The starting design is an 80-residue helical minibinder, set against a YwqK family antitoxin from Sphingobacterium, or possibly one domain of it.

Target: MKQEGEIIFQNGLAYLKEVNVLYNGLYKVGTEYNDYCVYEFLNGKEFKRSNYDSNDILQSQTFLYENGISELIIFDEIGNKKFEHFYLNNKLDGPSKIYDENENVLITMNFKNGRLHGEKLIFNIDGTIKEKHNYENGIEIK

Starting design: MAKKKKKKQKASDAMIAVLNEILNSGGIDESVIEELEEEYEKLEDVSEDDKLIYEFVIKTLEYNLKKKEFKNELELRKKQ

Computed backbone of the complex, before any changes:
């Protein structure tokens, strides 16, 4: 999918300029080093971003959900998920995961309002729990 | 007095706290990431689990710096 004509932004929404309708589609923004981001819009509203390096290798994806919730996935060099976490209103909130090269979970963490809150689990390679830690407002408890 | 039982610095907890502080302040730039990388390189006896969390912190900061850069480029295009 490619950009169709000039895009303008008004009141937080994207429009096709010439016909003044809400935009559906892709919008690419690059840097002088040829790495780039592809934004995706549905009815003028951004719902996805994909960051690529200068060799067109996908580095990360961000999914924008309703109510200020977003999800970030950062990939390893072969295209598997390496890190995943969630945001609420641009602060870390909810689960975060660290994966091995086969996408098995190695570490889970939980955040609230930008700070560790709840369980942090570190797993053995066989999937059993190696370590369990608990936090409140960024401070380990128990 | 051998009251010391606190060492085994949990590099992972310290690095997560730094991540949270930087993200909440909004003061991310390339020099902050470079300083953090230099401090990490000085650590000895880093566990594999700590290395994973360090990489998580650095990559999250790098993502946020890129997000800022692309947002700035997008805003420049809006003014054309």
């Amino acid at each position: 999918m490619k950009q169709e004509g000039e895009i303008i932004f008004q009141n937080g929404l994207a429009y096709l300029k010439e016909v003044n309708v809400l935009y559906n589609g892709l919008y690419k923004v690059g840097t002088e080093y040829n790495d780039y981001c592809v934004y995706e819009f549905l009815n003028g509203k951004e719902f996805k971003r994909s960051n690529y390096d200068s060799n067109d290798i996908l580095q990360s994806q961000t999914f924008l959900y309703e109510n200020g919730i977003s999800e970030l996935i950062i990939f390893d060099e072969i295209g598997n998920k390496k890190f995943e976490h969630f945001y609420l209103n641009n602060k870390l909130d909810g689960p975060s995961k660290i994966y091995d090269e086969n996408e098995n979970v190695l570490i889970t963490m939980n955040f609230k309002n930008g700070r560790l809150h709840g369980e942090k689990l570190i797993f053995n390679i066989d999937g059993t729990i190696k370590e369990k830690h608990n936090y409140e407002n960024g401070i380990e408890i128990k | 007095m051998a009251k010391k039982k606190k060492k085994k610095q949990k590099a992972s907890d310290a690095m997560i706290a730094v991540l949270n502080e930087i993200l909440n302040s909004g003061g991310i730039d390339e020099s902050v990431i470079e300083e953090l990388e230099e401090e990490y390189e000085k650590l000895e006896d880093v566990s594999e689990d700590d290395k994973l969390i360090y990489e998580f912190v650095i990559k999250t900061l790098e993502y946020n710096l890129k997000k800022k850069e692309f947002k700035n480029e997008l805003e420049l295009r809006k003014k054309q």

The binder's third helix lies across the target's strands. Binder F56 sits among target F83, H85, S96, I98 and M109, while binder F70 and L74 cover a stretch including target C37, V29, Y27 and F9. From the first helix, I16 rests against target F111 and L116, and D13 pairs with target K120.

All structures and binding effects here come from computation, not experiment. Substitutions are always in the binder, and each variant is compared with the parent, the best design up to that point.

## Positions 17 and 67

What does A17Q/K67Q do? Predicted affinity is about unchanged. Position 17 makes no lasting contact as either residue. Glutamine at 67 removes a positive charge beside target R49 and hydrogen-bonds to target N51, but this apparently sensible exchange brings no net benefit. The starting design remains the parent.

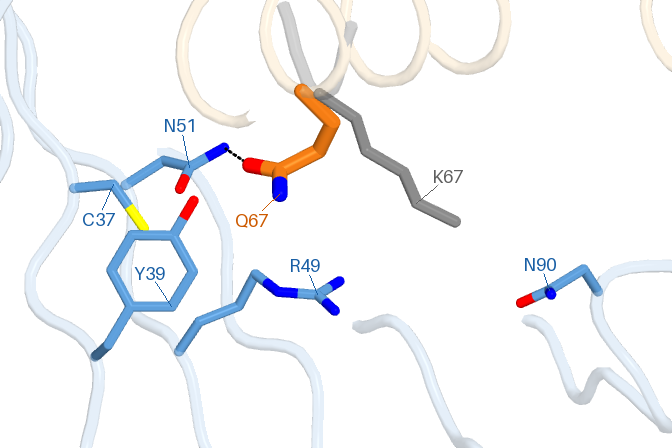
K67Q near target R49 and N51, with the old side chain gray, the new one orange and target residues blue. Throughout, dashed lines are the polar contacts of just the one model drawn; the text counts only contacts that most of the models share.

## Positions 17 and 56

How does A17Q/F56M fare? Predicted affinity rises. Q17 again stays clear of the target. M56 keeps the ring's contacts with target F83, H85, I98 and M109, giving up S96. A flexible methionine may fit this largely hydrophobic patch more comfortably than a rigid ring, though neither substitution is tested alone. Both pass into the new parent.

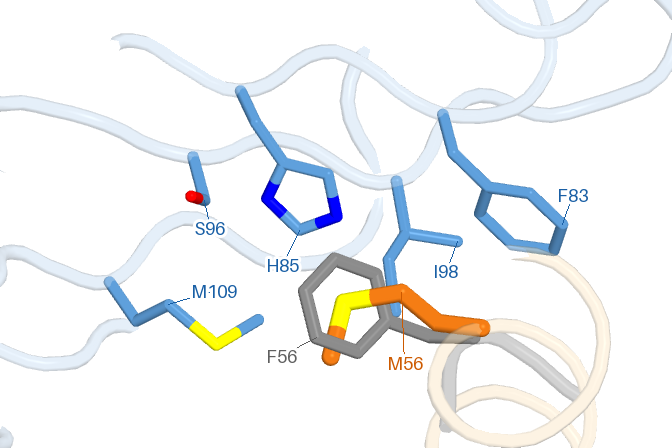
F56M among target F83, H85, S96, I98 and M109.

## Positions 63 and 77

What follows from Y63F/R77K? The predicted effect is neutral. F63 still lies against target S60 and L72 but lacks the hydroxyl that bonded to target R49 and T62. K77 trades a hydrogen bond with target Y27 for contact with that residue and a bond to the target's K28 backbone. The hydroxyl seems dispensable, and the parent stands.

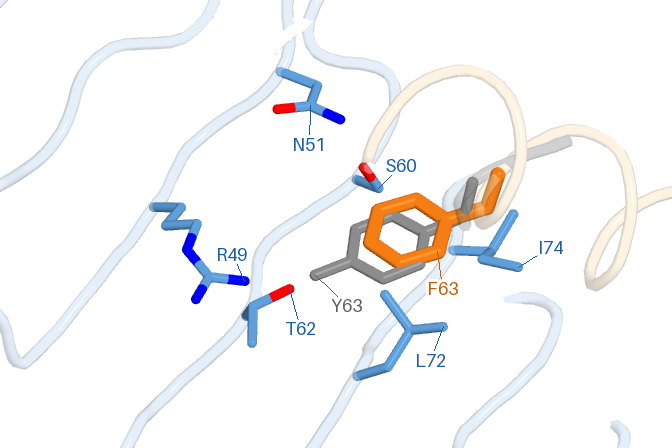
Y63F beside target R49, S60, T62 and L72.

## Positions 49 and 73

Does D49E/E73N change anything? Predicted affinity holds level. The longer E49 keeps the salt bridge to target K130, reaches target I107 as well as I122, and no longer sits near the negative target E131. N73 exchanges contact with target V29 for a hydrogen bond to the target's G30 backbone. Neither substitution is kept.

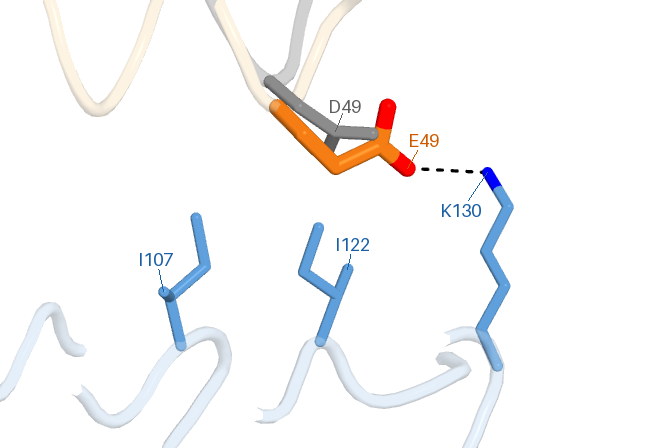
D49E with target I107, I122 and K130.

## Positions 67 and 77

What comes of K67E/R77D? There is no appreciable predicted effect. E67 turns a repulsion with target R49 into a salt bridge, while the short D77 loses the hydrogen bond to target Y27. A gain and a loss may cancel, or both may be minor, since relieving the repulsion in A17Q/K67Q also yields nothing. The parent is retained.

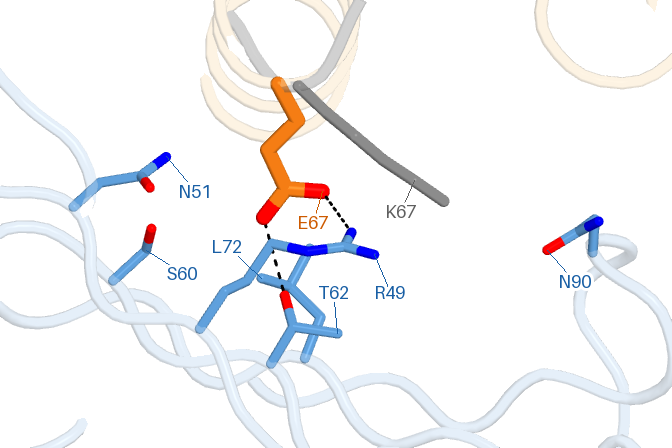
K67E next to target R49.

## Positions 59 and 74

How does K59Y/L74F compare? Predicted affinity stays much the same. Y59 adds target K82 to the lysine's contacts with target I74 and F83. F74 meets the same target residues as leucine: F9, Y27, V29 and Y39. Both sites appear to have room for a ring without rewarding one, and the variant is set aside.

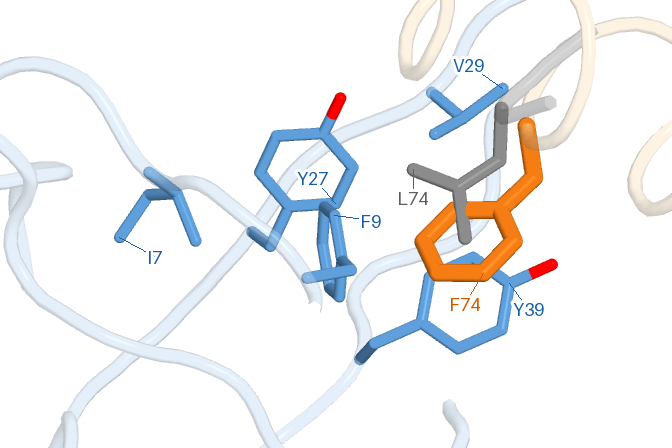
L74F against target F9, Y27, V29 and Y39.

## Positions 10 and 52

What happens with K10A/L52A? The predicted effect is negligible. K10, in a loop, only grazes target E131, so alanine has little to lose there. A52 still reaches target I98, as leucine does, which suggests that most of the leucine side chain contributes little. The parent is unchanged.

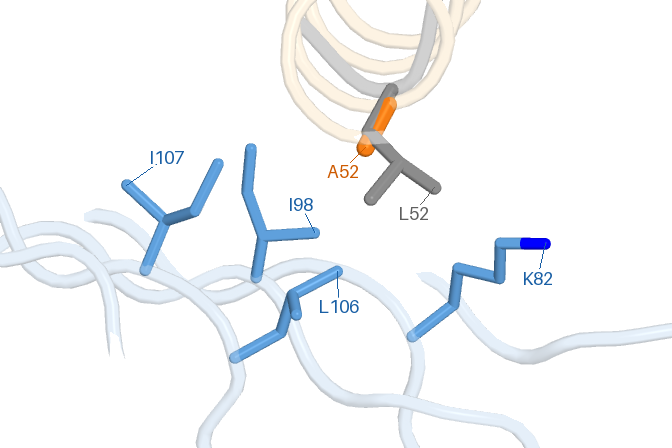
L52A near target I98, L106 and I107.

## Positions 49 and 70

What is the result of D49W/F70Q? Predicted affinity scarcely moves. W49 gives up the salt bridge but lies along target I107, I122 and K130 and hydrogen-bonds to the target's F123 backbone. Q70 loses the ring's contacts with target D35 and Y36, stays against C37 and bonds to N51. The new surface at 49 may offset the loss at 70. Neither is carried forward.

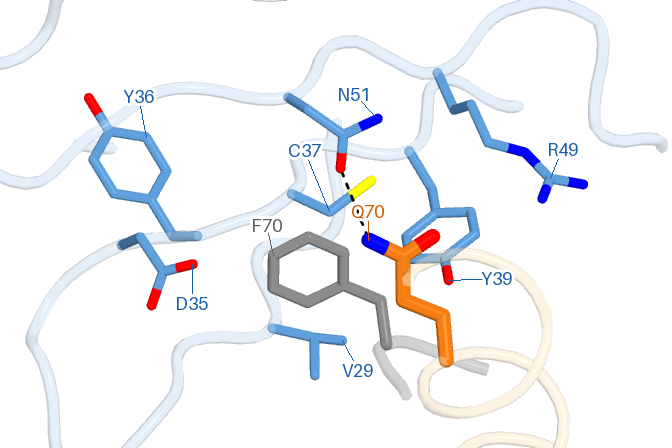
F70Q with target D35, Y36, C37 and N51.

## Positions 16 and 52

Where does I16V/L52F leave the design? It is about level with the parent in predicted affinity. Valine, though smaller, still reaches target F111 and L116. F52 adds target L106 to its contact with I98. With alanine and phenylalanine both accommodated, size seems to matter little at 52. The parent stays.

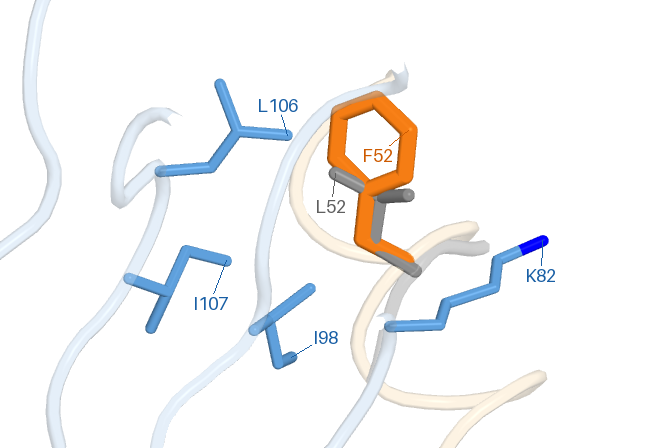
L52F beside target I98 and L106.

## Positions 19 and 70

What does L19P/F70Y do? Predicted affinity falls. Y70 keeps the ring's contacts, adds target T31 and hydrogen-bonds to target D35 and the Y36 backbone. P19 loses a faint touch on target L92, and binder L74 slips off target V29. Proline cannot donate a backbone hydrogen bond and may distort the first helix, a plausible cause, though a cost from tyrosine is not excluded. The pair is dropped.

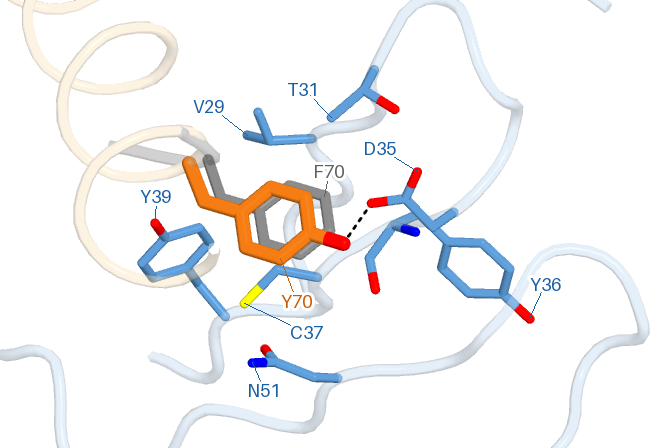
F70Y among target T31, D35, Y36, C37 and N51.

## Positions 16 and 55

How does I16A/E55A fare? The predicted effect is negative. A16 leaves target F111 and only brushes L116 and Y135, while A55 hardly reaches target F83. Binder D13 also loses its salt bridge to target K120 and its hydrogen bond to target Y135. The first helix appears to settle differently without a branched side chain at 16, though either truncation could contribute. Neither is kept.

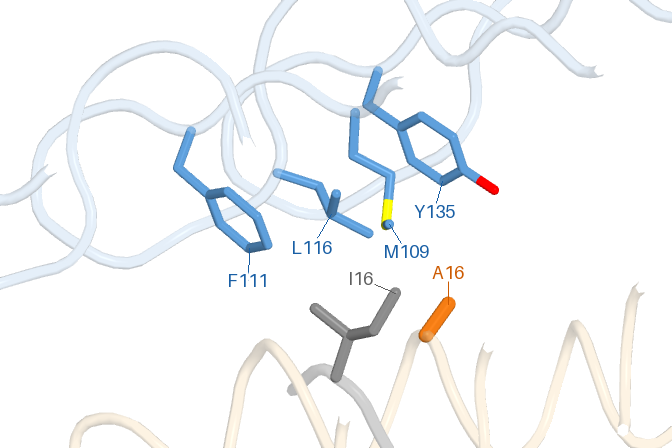
I16A facing target F111, L116 and Y135.

## Positions 23 and 55

What follows from L23I/E55P? Predicted affinity is essentially steady. I23 takes over the contact with target L92. P55 keeps only a faint contact with target F83, and binder D49 loses its bridge to target K130. The contacts do not explain why proline is tolerated here, but the result suggests that the I16A/E55A decline owes more to position 16. The parent stands.

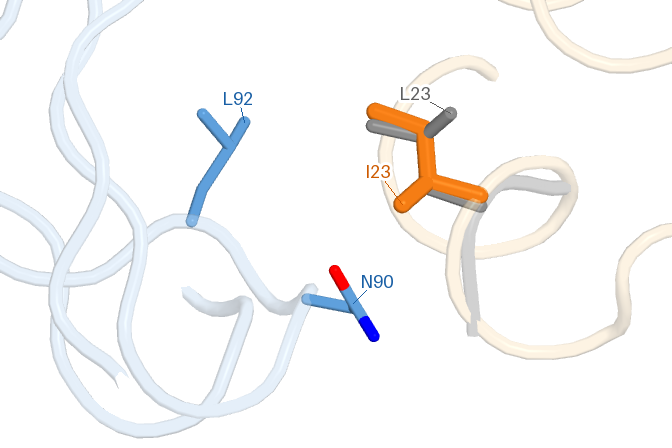
L23I near target N90 and L92.

## Positions 19 and 78

What comes of L19M/K78Q? The predicted effect is positive. Where leucine only skims target L92, M19 reaches target F111, joining binder I16 on that ring. K78 makes glancing contact with target I8 and F9, whereas Q78 lies against both and hydrogen-bonds to the target backbone at I7 and F9. An amide can both donate and accept hydrogen bonds, which suits exposed strand backbone. Either substitution could be responsible, and both enter the new parent.

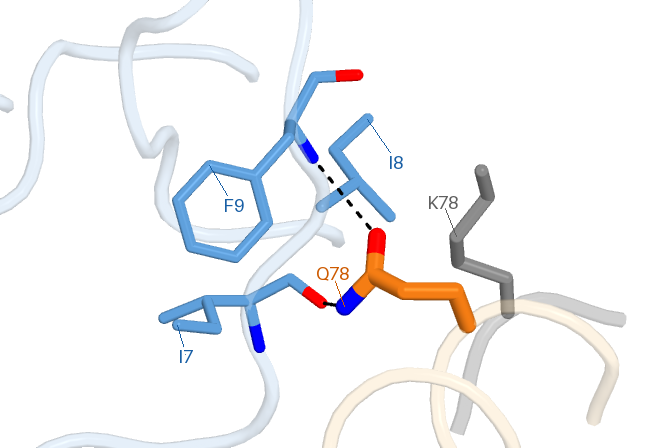
K78Q alongside target I7, I8 and F9.

## Positions 16 and 53

What is the effect of I16A/I53V? Predicted affinity falls. A16 again loses target F111 and most of its contact with L116, and V53 loosens its hold on target I107. The salt bridges from binder D13 to target K120 and binder K10 to target E131 disappear. Alanine at 16 has now accompanied a decline with different partners, which points to that position without clearing I53V. The variant is discarded.

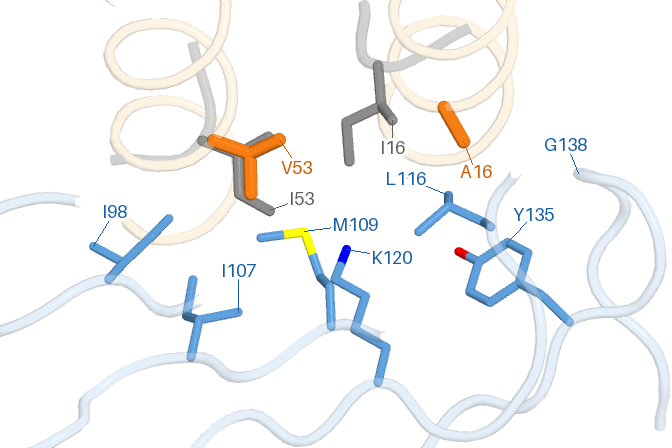
I16A/I53V with target I107, L116, K120 and Y135.

## Positions 10 and 63

How does K10H/Y63H compare? The predicted effect is close to nil. H10 replaces the salt bridge to target E131 with a hydrogen bond and removes a positive charge near target K120. H63 stays against target L72 and bonds to S60 instead of R49 and T62. As with phenylalanine, a different ring seems to serve at 63. The parent is retained.

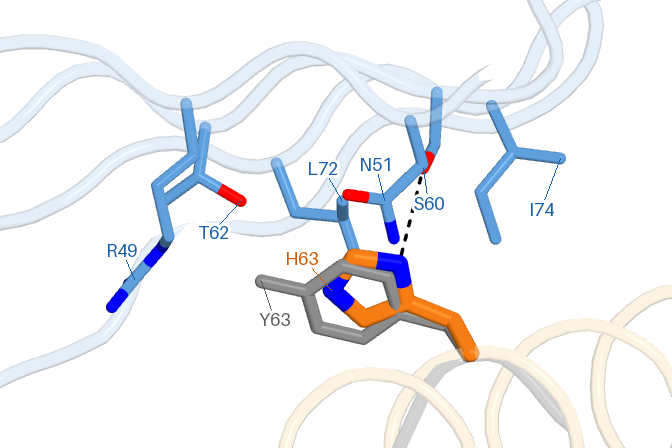
Y63H beside target R49, S60, T62 and L72.

## Positions 6 and 77

Does K6N/R77H make a difference? Predicted affinity remains about the same. Loop position 6 has no persistent contact before or after. H77 still hydrogen-bonds to target Y27 but gives up arginine's contact with target V29 and its bond to the K28 backbone. Together with the lysine and aspartate variants, this suggests a permissive position. Neither substitution is adopted.

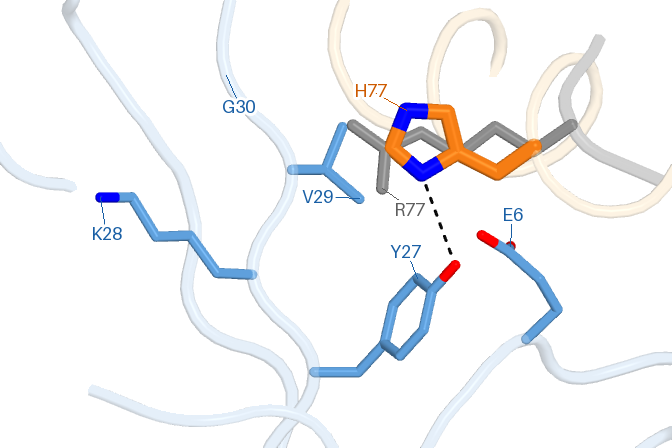
R77H near target Y27, K28 and V29.

## What the target asks of a binder

The best design is A17Q/L19M/F56M/K78Q, with higher predicted affinity than the start and a confidently modelled interface.

Final design: MAKKKKKKQKASDAMIQVMNEILNSGGIDESVIEELEEEYEKLEDVSEDDKLIYEMVIKTLEYNLKKKEFKNELELRQKQ

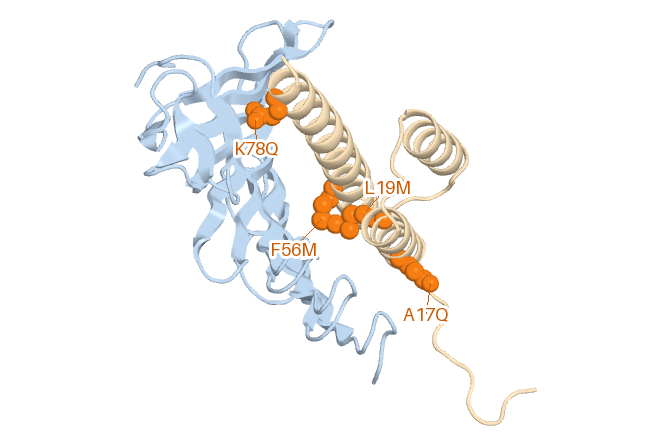
The whole final complex, with the target pale blue, the binder pale orange and side chains that differ from the start as orange spheres.

The predictions favor hydrophobic cover of target F111 and L116, with isoleucine or valine at binder position 16 and methionine at 19, and with binder D13 staying on target K120 and Y135. On the third helix, they favor methionine at 56 against target F83, H85, I98 and M109, and glutamine at 78 bonded to the target backbone at I7 and F9. The preferences at 19, 56 and 78 each rest on a paired substitution.

Rings at 63 and 70 and a large hydrophobic residue at 74 fill out the modelled interface, although glutamine passes at 70 alongside W49. Positions 10, 49, 52, 55, 67 and 77 accept varied side chains, and a new salt bridge or hydrogen bond is no guarantee of higher predicted affinity. The predictions argue most consistently against alanine at 16, and more tentatively against proline at 19 and shortening I53.